Biochemist: The target is a PQQ-dependent catabolism-associated CXXCW motif protein from Paracoccaceae: MALSVAAPQPGLAAPATASQAGAVPEPDSYRTENYRAPVPATLAGATVIDTGEAHRLWQAGVPFVDTLPHAFRPANLPEGTVWRDTPHDTIRGAVWLANTGYGALDPDTESWFADMLARLSGGRTDRTMVLFCKAECWMSWNAARRAVSLGYSSIHWYPEGVDGWSAANYPMDRAMPLRGAP

The starting design is a 69-residue minibinder: QKPVLSDEDLEEDLSIMEPYMGGSKKLRKLFIQFFKKNRKKLASMSLDERIDFFFEYLEENHGVKIFYQ

Predicted complex (target, then binder):
Amino acid sequence: MALSVAAPQPGLAAPATASQAGAVPEPDSYRTENYRAPVPATLAGATVIDTGEAHRLWQAGVPFVDTLPHAFRPANLPEGTVWRDTPHDTIRGAVWLANTGYGALDPDTESWFADMLARLSGGRTDRTMVLFCKAECWMSWNAARRAVSLGYSSIHWYPEGVDGWSAANYPMDRAMPLRGAP
Amino acid sequence: QKPVLSDEDLEEDLSIMEPYMGGSKKLRKLFIQFFKKNRKKLASMSLDERIDFFFEYLEENHGVKIFYQ
Repeated sequence: MALSVAAPQPGLAAPATASQAGAVPEPDSYRTENYRAPVPATLAGATVIDTGEAHRLWQAGVPFVDTLPHAFRPANLPEGTVWRDTPHDTIRGAVWLANTGYGALDPDTESWFADMLARLSGGRTDRTMVLFCKAECWMSWNAARRAVSLGYSSIHWYPEGVDGWSAANYPMDRAMPLRGAP
Repeated sequence: QKPVLSDEDLEEDLSIMEPYMGGSKKLRKLFIQFFKKNRKKLASMSLDERIDFFFEYLEENHGVKIFYQ
């Protein structure tokens, strides 16, 4: 019962300011379920950025990493049928490292994530990289935390992701699955 | 001189298509035949457009059911 969430208390007409965005505490470990939920305002070891800051970094040529999950064909579909995933639009120029934001990664996915970050950073742990997915999506928080744990000192987490980017009418492209992704 | 998709492009598209087709050998053969007959038309399409164009072809010409995420 650690979160016996008292119903919101309307009697507290105090100035309900920006502090509502930071109501979610950082967990002690990776999130492993219910990934579409309110996210923390912070990520230890990373820089949290808004859409304006993301756009400035994008214009400067900083690598952007999209960690949105990519669904697989359900195993129970009838033989002789085709299955179509939902097309995904992302920040123009972003690299889609799908499924790297789960709290527990199988070893192949974990190695792939590390290898791809090494390629994007040119092997330098001080290179700035932006990790994102969607608003209210823990996938990018987990992926950014994992990147910090790998020793990257300039990880920037963009919690609004494609939702904030799209709302600002900034450039987007259709994301494509990477060949060789696990 | 409009580009035409190569056999290498076919191999790349096929590797992406395999999961959507659930490993069906029949659908794989249909994709290869479809791709080869439409190389020029497909060259003007994005990958997503090529996937959707093939799925429409399958539905209309072979009665294949499409399931959506």

How does it sit?

Structural biologist: The binder's C-terminal stretch, K65 to Q69, pairs with the target strand V82 to R84 through backbone hydrogen bonds. Its third helix lays I51 and F55 against that strand, while D48 and D52 form salt bridges with target R84, and D48 also reaches target R174. In its first helix, Y20 meets target R73, W83 and D85. Throughout, residues numbered 70 or above are the target's. All these structures and binding outcomes are predicted, not measured.

Biochemist: Suppose F67->I were present. Would this become a poorer binder?

Structural biologist: Yes, it is predicted to be far poorer. F67, on the binder's strand, rests against target L77, P78 and T81. Isoleucine keeps the backbone pairing but misses P78, suggesting that this target loop needs the ring's reach. The starting design remains the parent sequence, on which the next change is made.

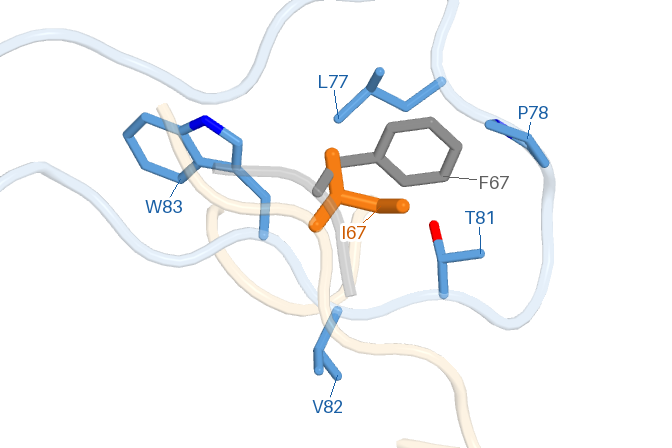
F67->I beside target L77, P78 and T81, with the old side chain gray, the new one orange and target residues blue. Each close-up shows one of several predicted models, with close polar atoms joined by dashes; the text goes by what most predictions agree on, which may be fewer bonds.

Biochemist: Does G22->E make a better or a worse binder?

Structural biologist: A far worse one in the prediction, so glycine stays. This loop residue only grazes target R73, and the variant cannot be placed reliably. The contacts offer no explanation, though the loop may need a backbone shape that glycine adopts easily.

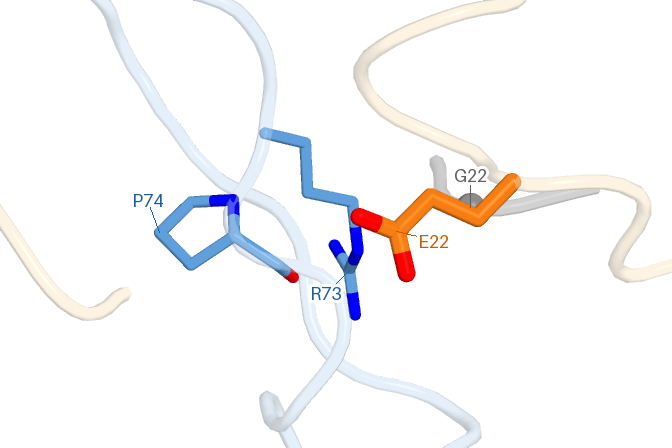
G22->E near target R73 and P74, with the variant overlaid on the earlier pose.

Biochemist: Is Y20->M expected to enhance or reduce affinity?

Structural biologist: It is expected to enhance it, and joins the parent sequence. Methionine keeps the backbone hydrogen bonds to target R73 and W83, but gives up tyrosine's packing on W83 and D85 and its hydrogen bond to D85. Elsewhere, binder I16 gains contact with target M176, D48 with P87, and Q69 adds a hydrogen bond to T86, although F55 leaves W83. A slimmer, flexible side chain may let the surrounding interface settle better.

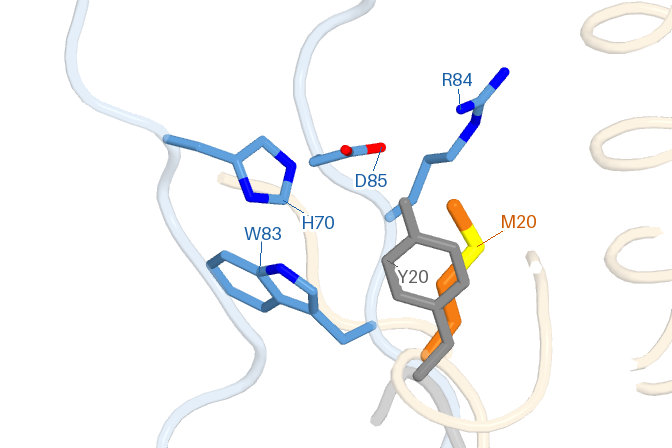
Y20->M beside target W83, R84 and D85.

Biochemist: Identify the impact of F55->Q/F67->Q on binding strength.

Structural biologist: Predicted strength falls sharply, and neither is kept. F55 covers target V82 and R84, while F67 covers the loop around P78. With both rings replaced by polar amides, no dependable binding arrangement emerges. Lost hydrophobic packing is plausible, but this round cannot apportion the blame.

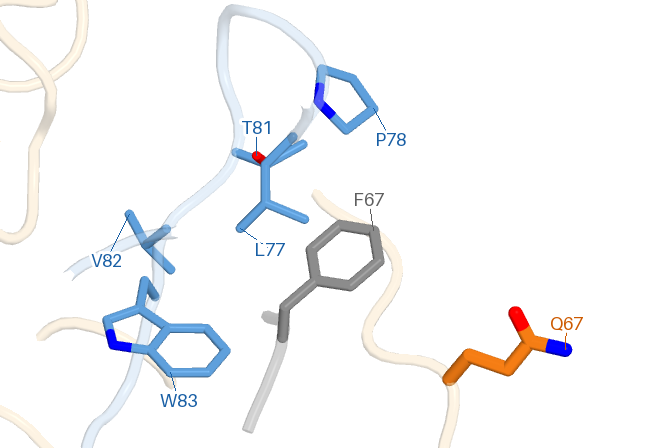
F67->Q near target L77, P78 and T81, with the variant superposed on the earlier pose.

Biochemist: With D48->Q/V64->L, would binding be poorer?

Structural biologist: Yes, far poorer as modelled, so the parent sequence stands. D48 bridges target R84 and R174, and V64, in the loop before the binder's strand, touches target T81 and V82. Glutamine removes a charge and leucine adds bulk. Either could matter, and the variant's placement is too uncertain to tell.

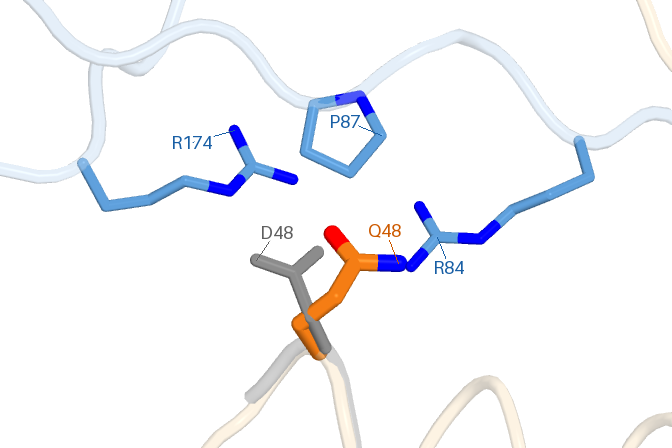
D48->Q near target R84, P87 and R174, with the variant set on the earlier pose.

Biochemist: Would you judge the binder better or worse with M21->K?

Structural biologist: Worse, by prediction, and it is dropped. M21, in the first helix, only brushes target R73, T81 and V82; lysine still brushes the first two. Binder E12 and S15 lose their links to target R179, and L27 leaves target G80. A positive charge near R73 may be unwelcome, but such faint contacts make that tentative.

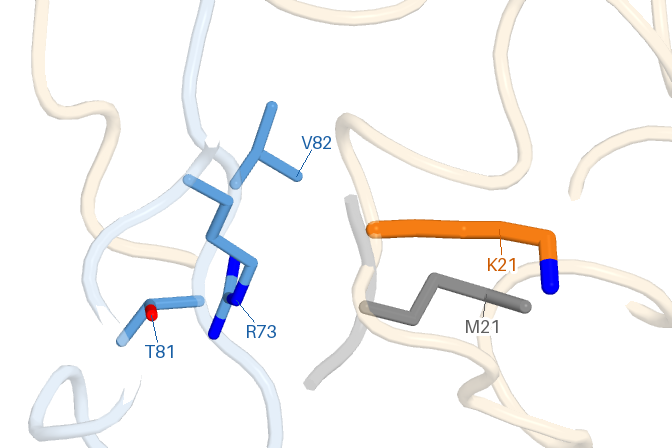
M21->K beside target R73, T81 and V82.

Biochemist: Should we expect D52->I/F55->S to raise or lower affinity?

Structural biologist: Expect it to fall greatly; neither carries forward. Both third-helix residues engage target R84, D52 by charge and F55 by packing that extends to V82. The variant has no trustworthy pose, perhaps because it removes both kinds of support together.

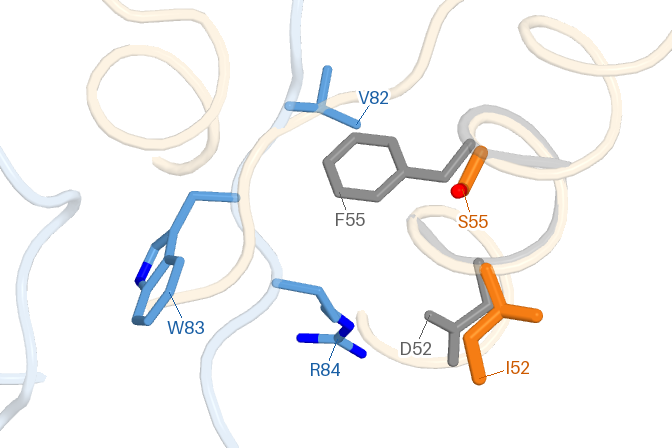
D52->I/F55->S near target V82, W83 and R84, with the variant overlaid on the earlier pose.

Biochemist: What does L27->D do to binding strength?

Structural biologist: Computed strength is about the same, so leucine stays. L27, in the second helix, lies against target G80, whereas aspartate just skims V82. Binder I16 and M20 gain packing, while the links to target R179 and F67's contact with P78 disappear. These shifts may offset one another.

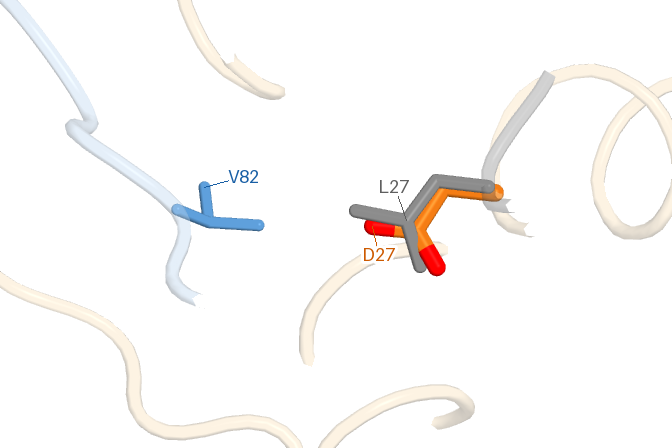
L27->D near target V82, with the old binder overlaid on the new pose.

Biochemist: Suppose the binder carried D52->V/K65->N. Would it be poorer?

Structural biologist: Yes, much poorer in the prediction, with no reliable pose, and both are discarded. Valine cannot reproduce D52's salt bridge to target R84. K65 bonds to target V82 through its backbone, which asparagine could in principle do too. The lost charge is a suspect, but the two effects are not separated here.

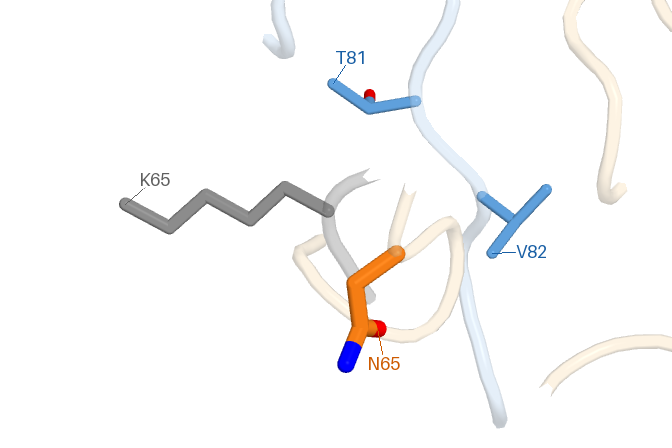
K65->N near target T81 and V82, with the variant superposed on the earlier pose.

Biochemist: Does D52->S alone give a better or a worse binder?

Structural biologist: A worse one, as computed, so aspartate stays. The salt bridge to target R84 becomes a hydrogen bond, and binder D48 loses contact with target P87. A neutral hydroxyl seems only a partial substitute for the negative charge.

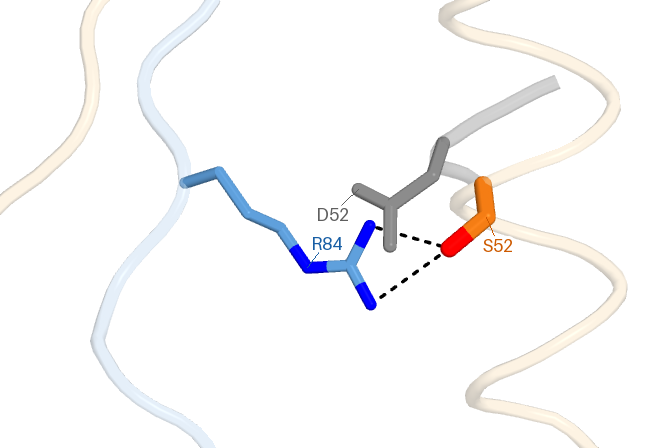
D52->S beside target R84.

Biochemist: Is D48->N expected to be affinity-enhancing or affinity-reducing?

Structural biologist: It is expected to be strongly reducing, and is not kept. Asparagine still touches target P87 and hydrogen-bonds to R84, but the salt bridges to R84 and R174 are gone. Since the side chain is nearly the same size, charge is probably what counts between these arginines.

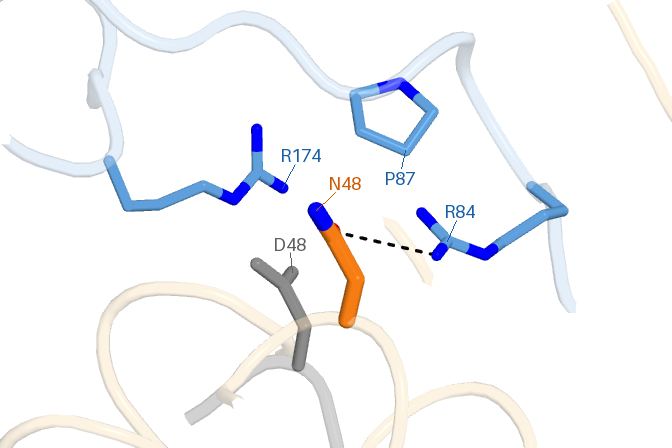
D48->N beside target R84, P87 and R174.

Biochemist: Identify the effect of F55->M on binding strength.

Structural biologist: Predicted strength is essentially unaffected, and the parent sequence keeps F55. Methionine covers the same target residues, V82 and R84. Binder M20 gains packing, while V64's contacts and E12's salt bridge lapse. A large hydrophobic side chain appears sufficient here, even without a ring.

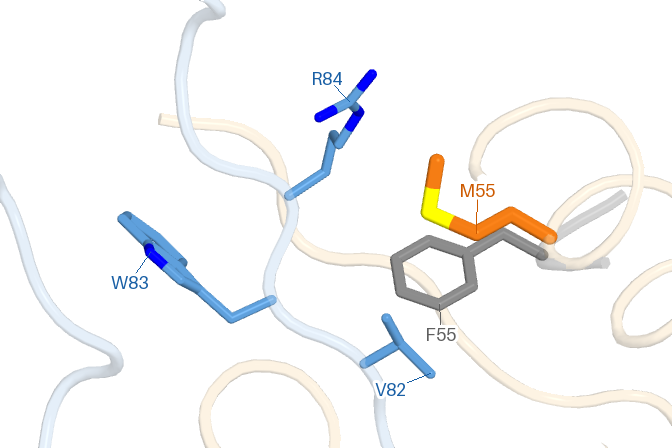
F55->M beside target V82, W83 and R84.

Biochemist: If I16->M were present, would binding be poorer?

Structural biologist: No, it is modelled as about equally good, so the parent sequence is unchanged. Either side chain reaches from the first helix to target M176, apparently an even hydrophobic exchange. Binder E12 loses its salt bridge to target R179 without evident cost.

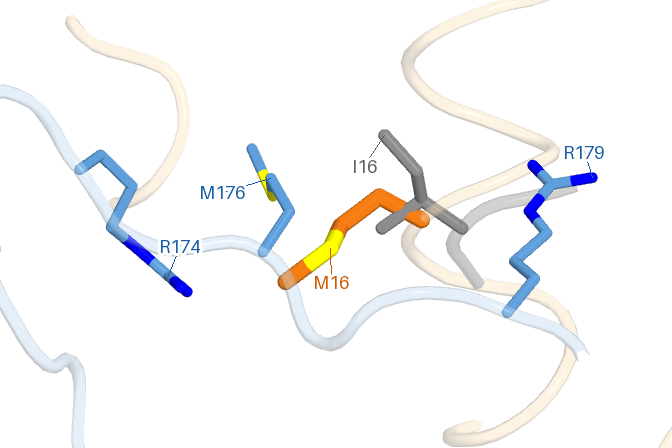
I16->M beside target R174, M176 and R179.

Biochemist: Is the binder better or worse with Q69->L?

Structural biologist: Far worse, the prediction says, so glutamine stays. This terminal residue lies against target A71, W83 and D85 and hydrogen-bonds to both the backbone and side chain of T86. Leucine retains the backbone pairing with R84 and touches A71, W83 and T86, but cannot make the amide's hydrogen bonds. Their loss likely explains the drop; E12's salt bridge also goes, but that is tolerated in other rounds.

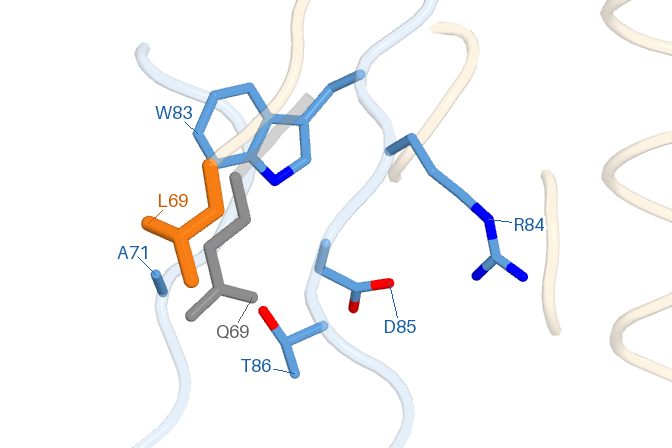
Q69->L beside target A71, W83, D85 and T86.

Biochemist: Would you expect I51->T to enhance affinity or reduce it?

Structural biologist: It is expected to reduce it, and is set aside. Threonine still touches target R84, as isoleucine does, and E12 again loses its salt bridge. Those contacts do not really explain the result, though a smaller, more polar residue may cover the arginine's hydrocarbon stem less well.

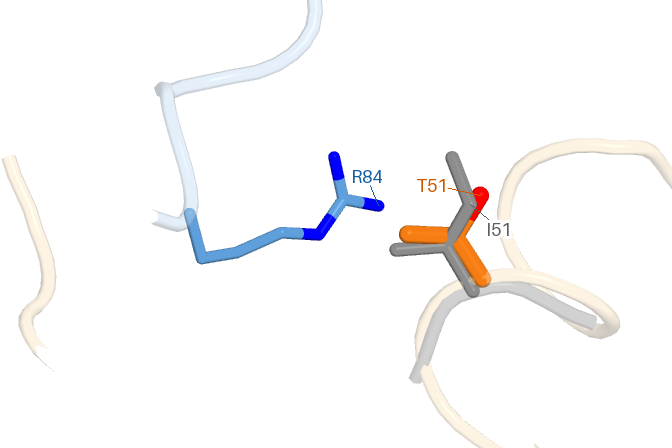
I51->T beside target R84.

Biochemist: What is the impact of I16->F/E18->D on binding strength?

Structural biologist: Predicted strength increases, and both enter the parent sequence. Where I16 touches only target M176, phenylalanine spreads across R174, A175 and M176. Binder M20 gains packing against target W83, while E12 and S15 release R179. Position 18, also in the first helix, has no consistent target contact before or after. The broader ring is a plausible cause, but neither change is tested alone.

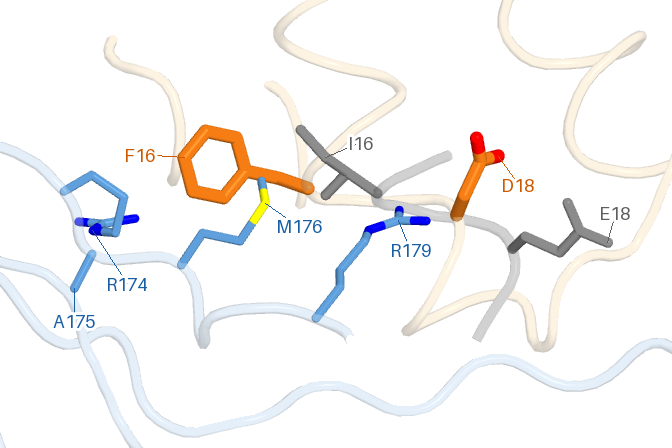
I16->F/E18->D with target R174, A175, M176 and R179.

Biochemist: Which design is best overall?

Structural biologist: The one carrying I16->F/E18->D/Y20->M, which has a confidently modelled interface and is predicted to bind far better than the start: QKPVLSDEDLEEDLSFMDPMMGGSKKLRKLFIQFFKKNRKKLASMSLDERIDFFFEYLEENHGVKIFYQ

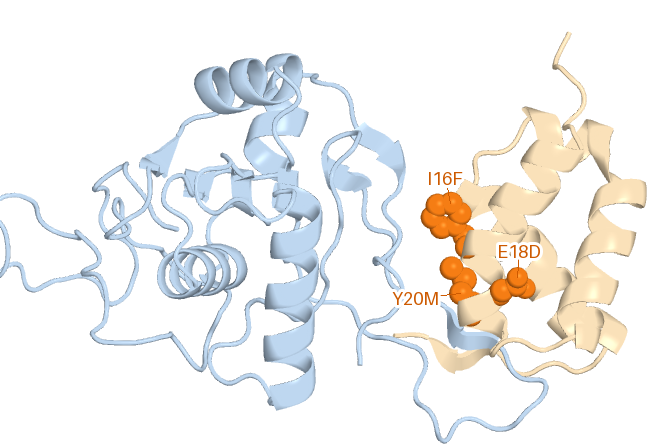
The final complex, with the target pale blue, the binder pale orange and the side chains from I16->F/E18->D/Y20->M as orange spheres.

Biochemist: So what does this target want from a binder?

Structural biologist: The predictions favor a binder strand paired with target V82 to R84, with phenylalanine at 67 against the neighboring loop and glutamine at 69 bonding to target T86. Around target R84, they favor negative charges at binder 48 and 52, isoleucine over threonine at 51, and a large hydrophobic residue, phenylalanine or methionine, at 55. In the first helix they prefer methionine to tyrosine at 20, and phenylalanine at 16, facing target R174 to M176, together with aspartate at 18.

Binder position 27 tolerates aspartate, and the links to target R179 appear dispensable. The predictions argue against neutralizing D48 or D52, replacing the ring at 67 with isoleucine, trading the amide at 69 for leucine, or introducing lysine at 21 or glutamate at 22, even though those last two positions scarcely meet the target.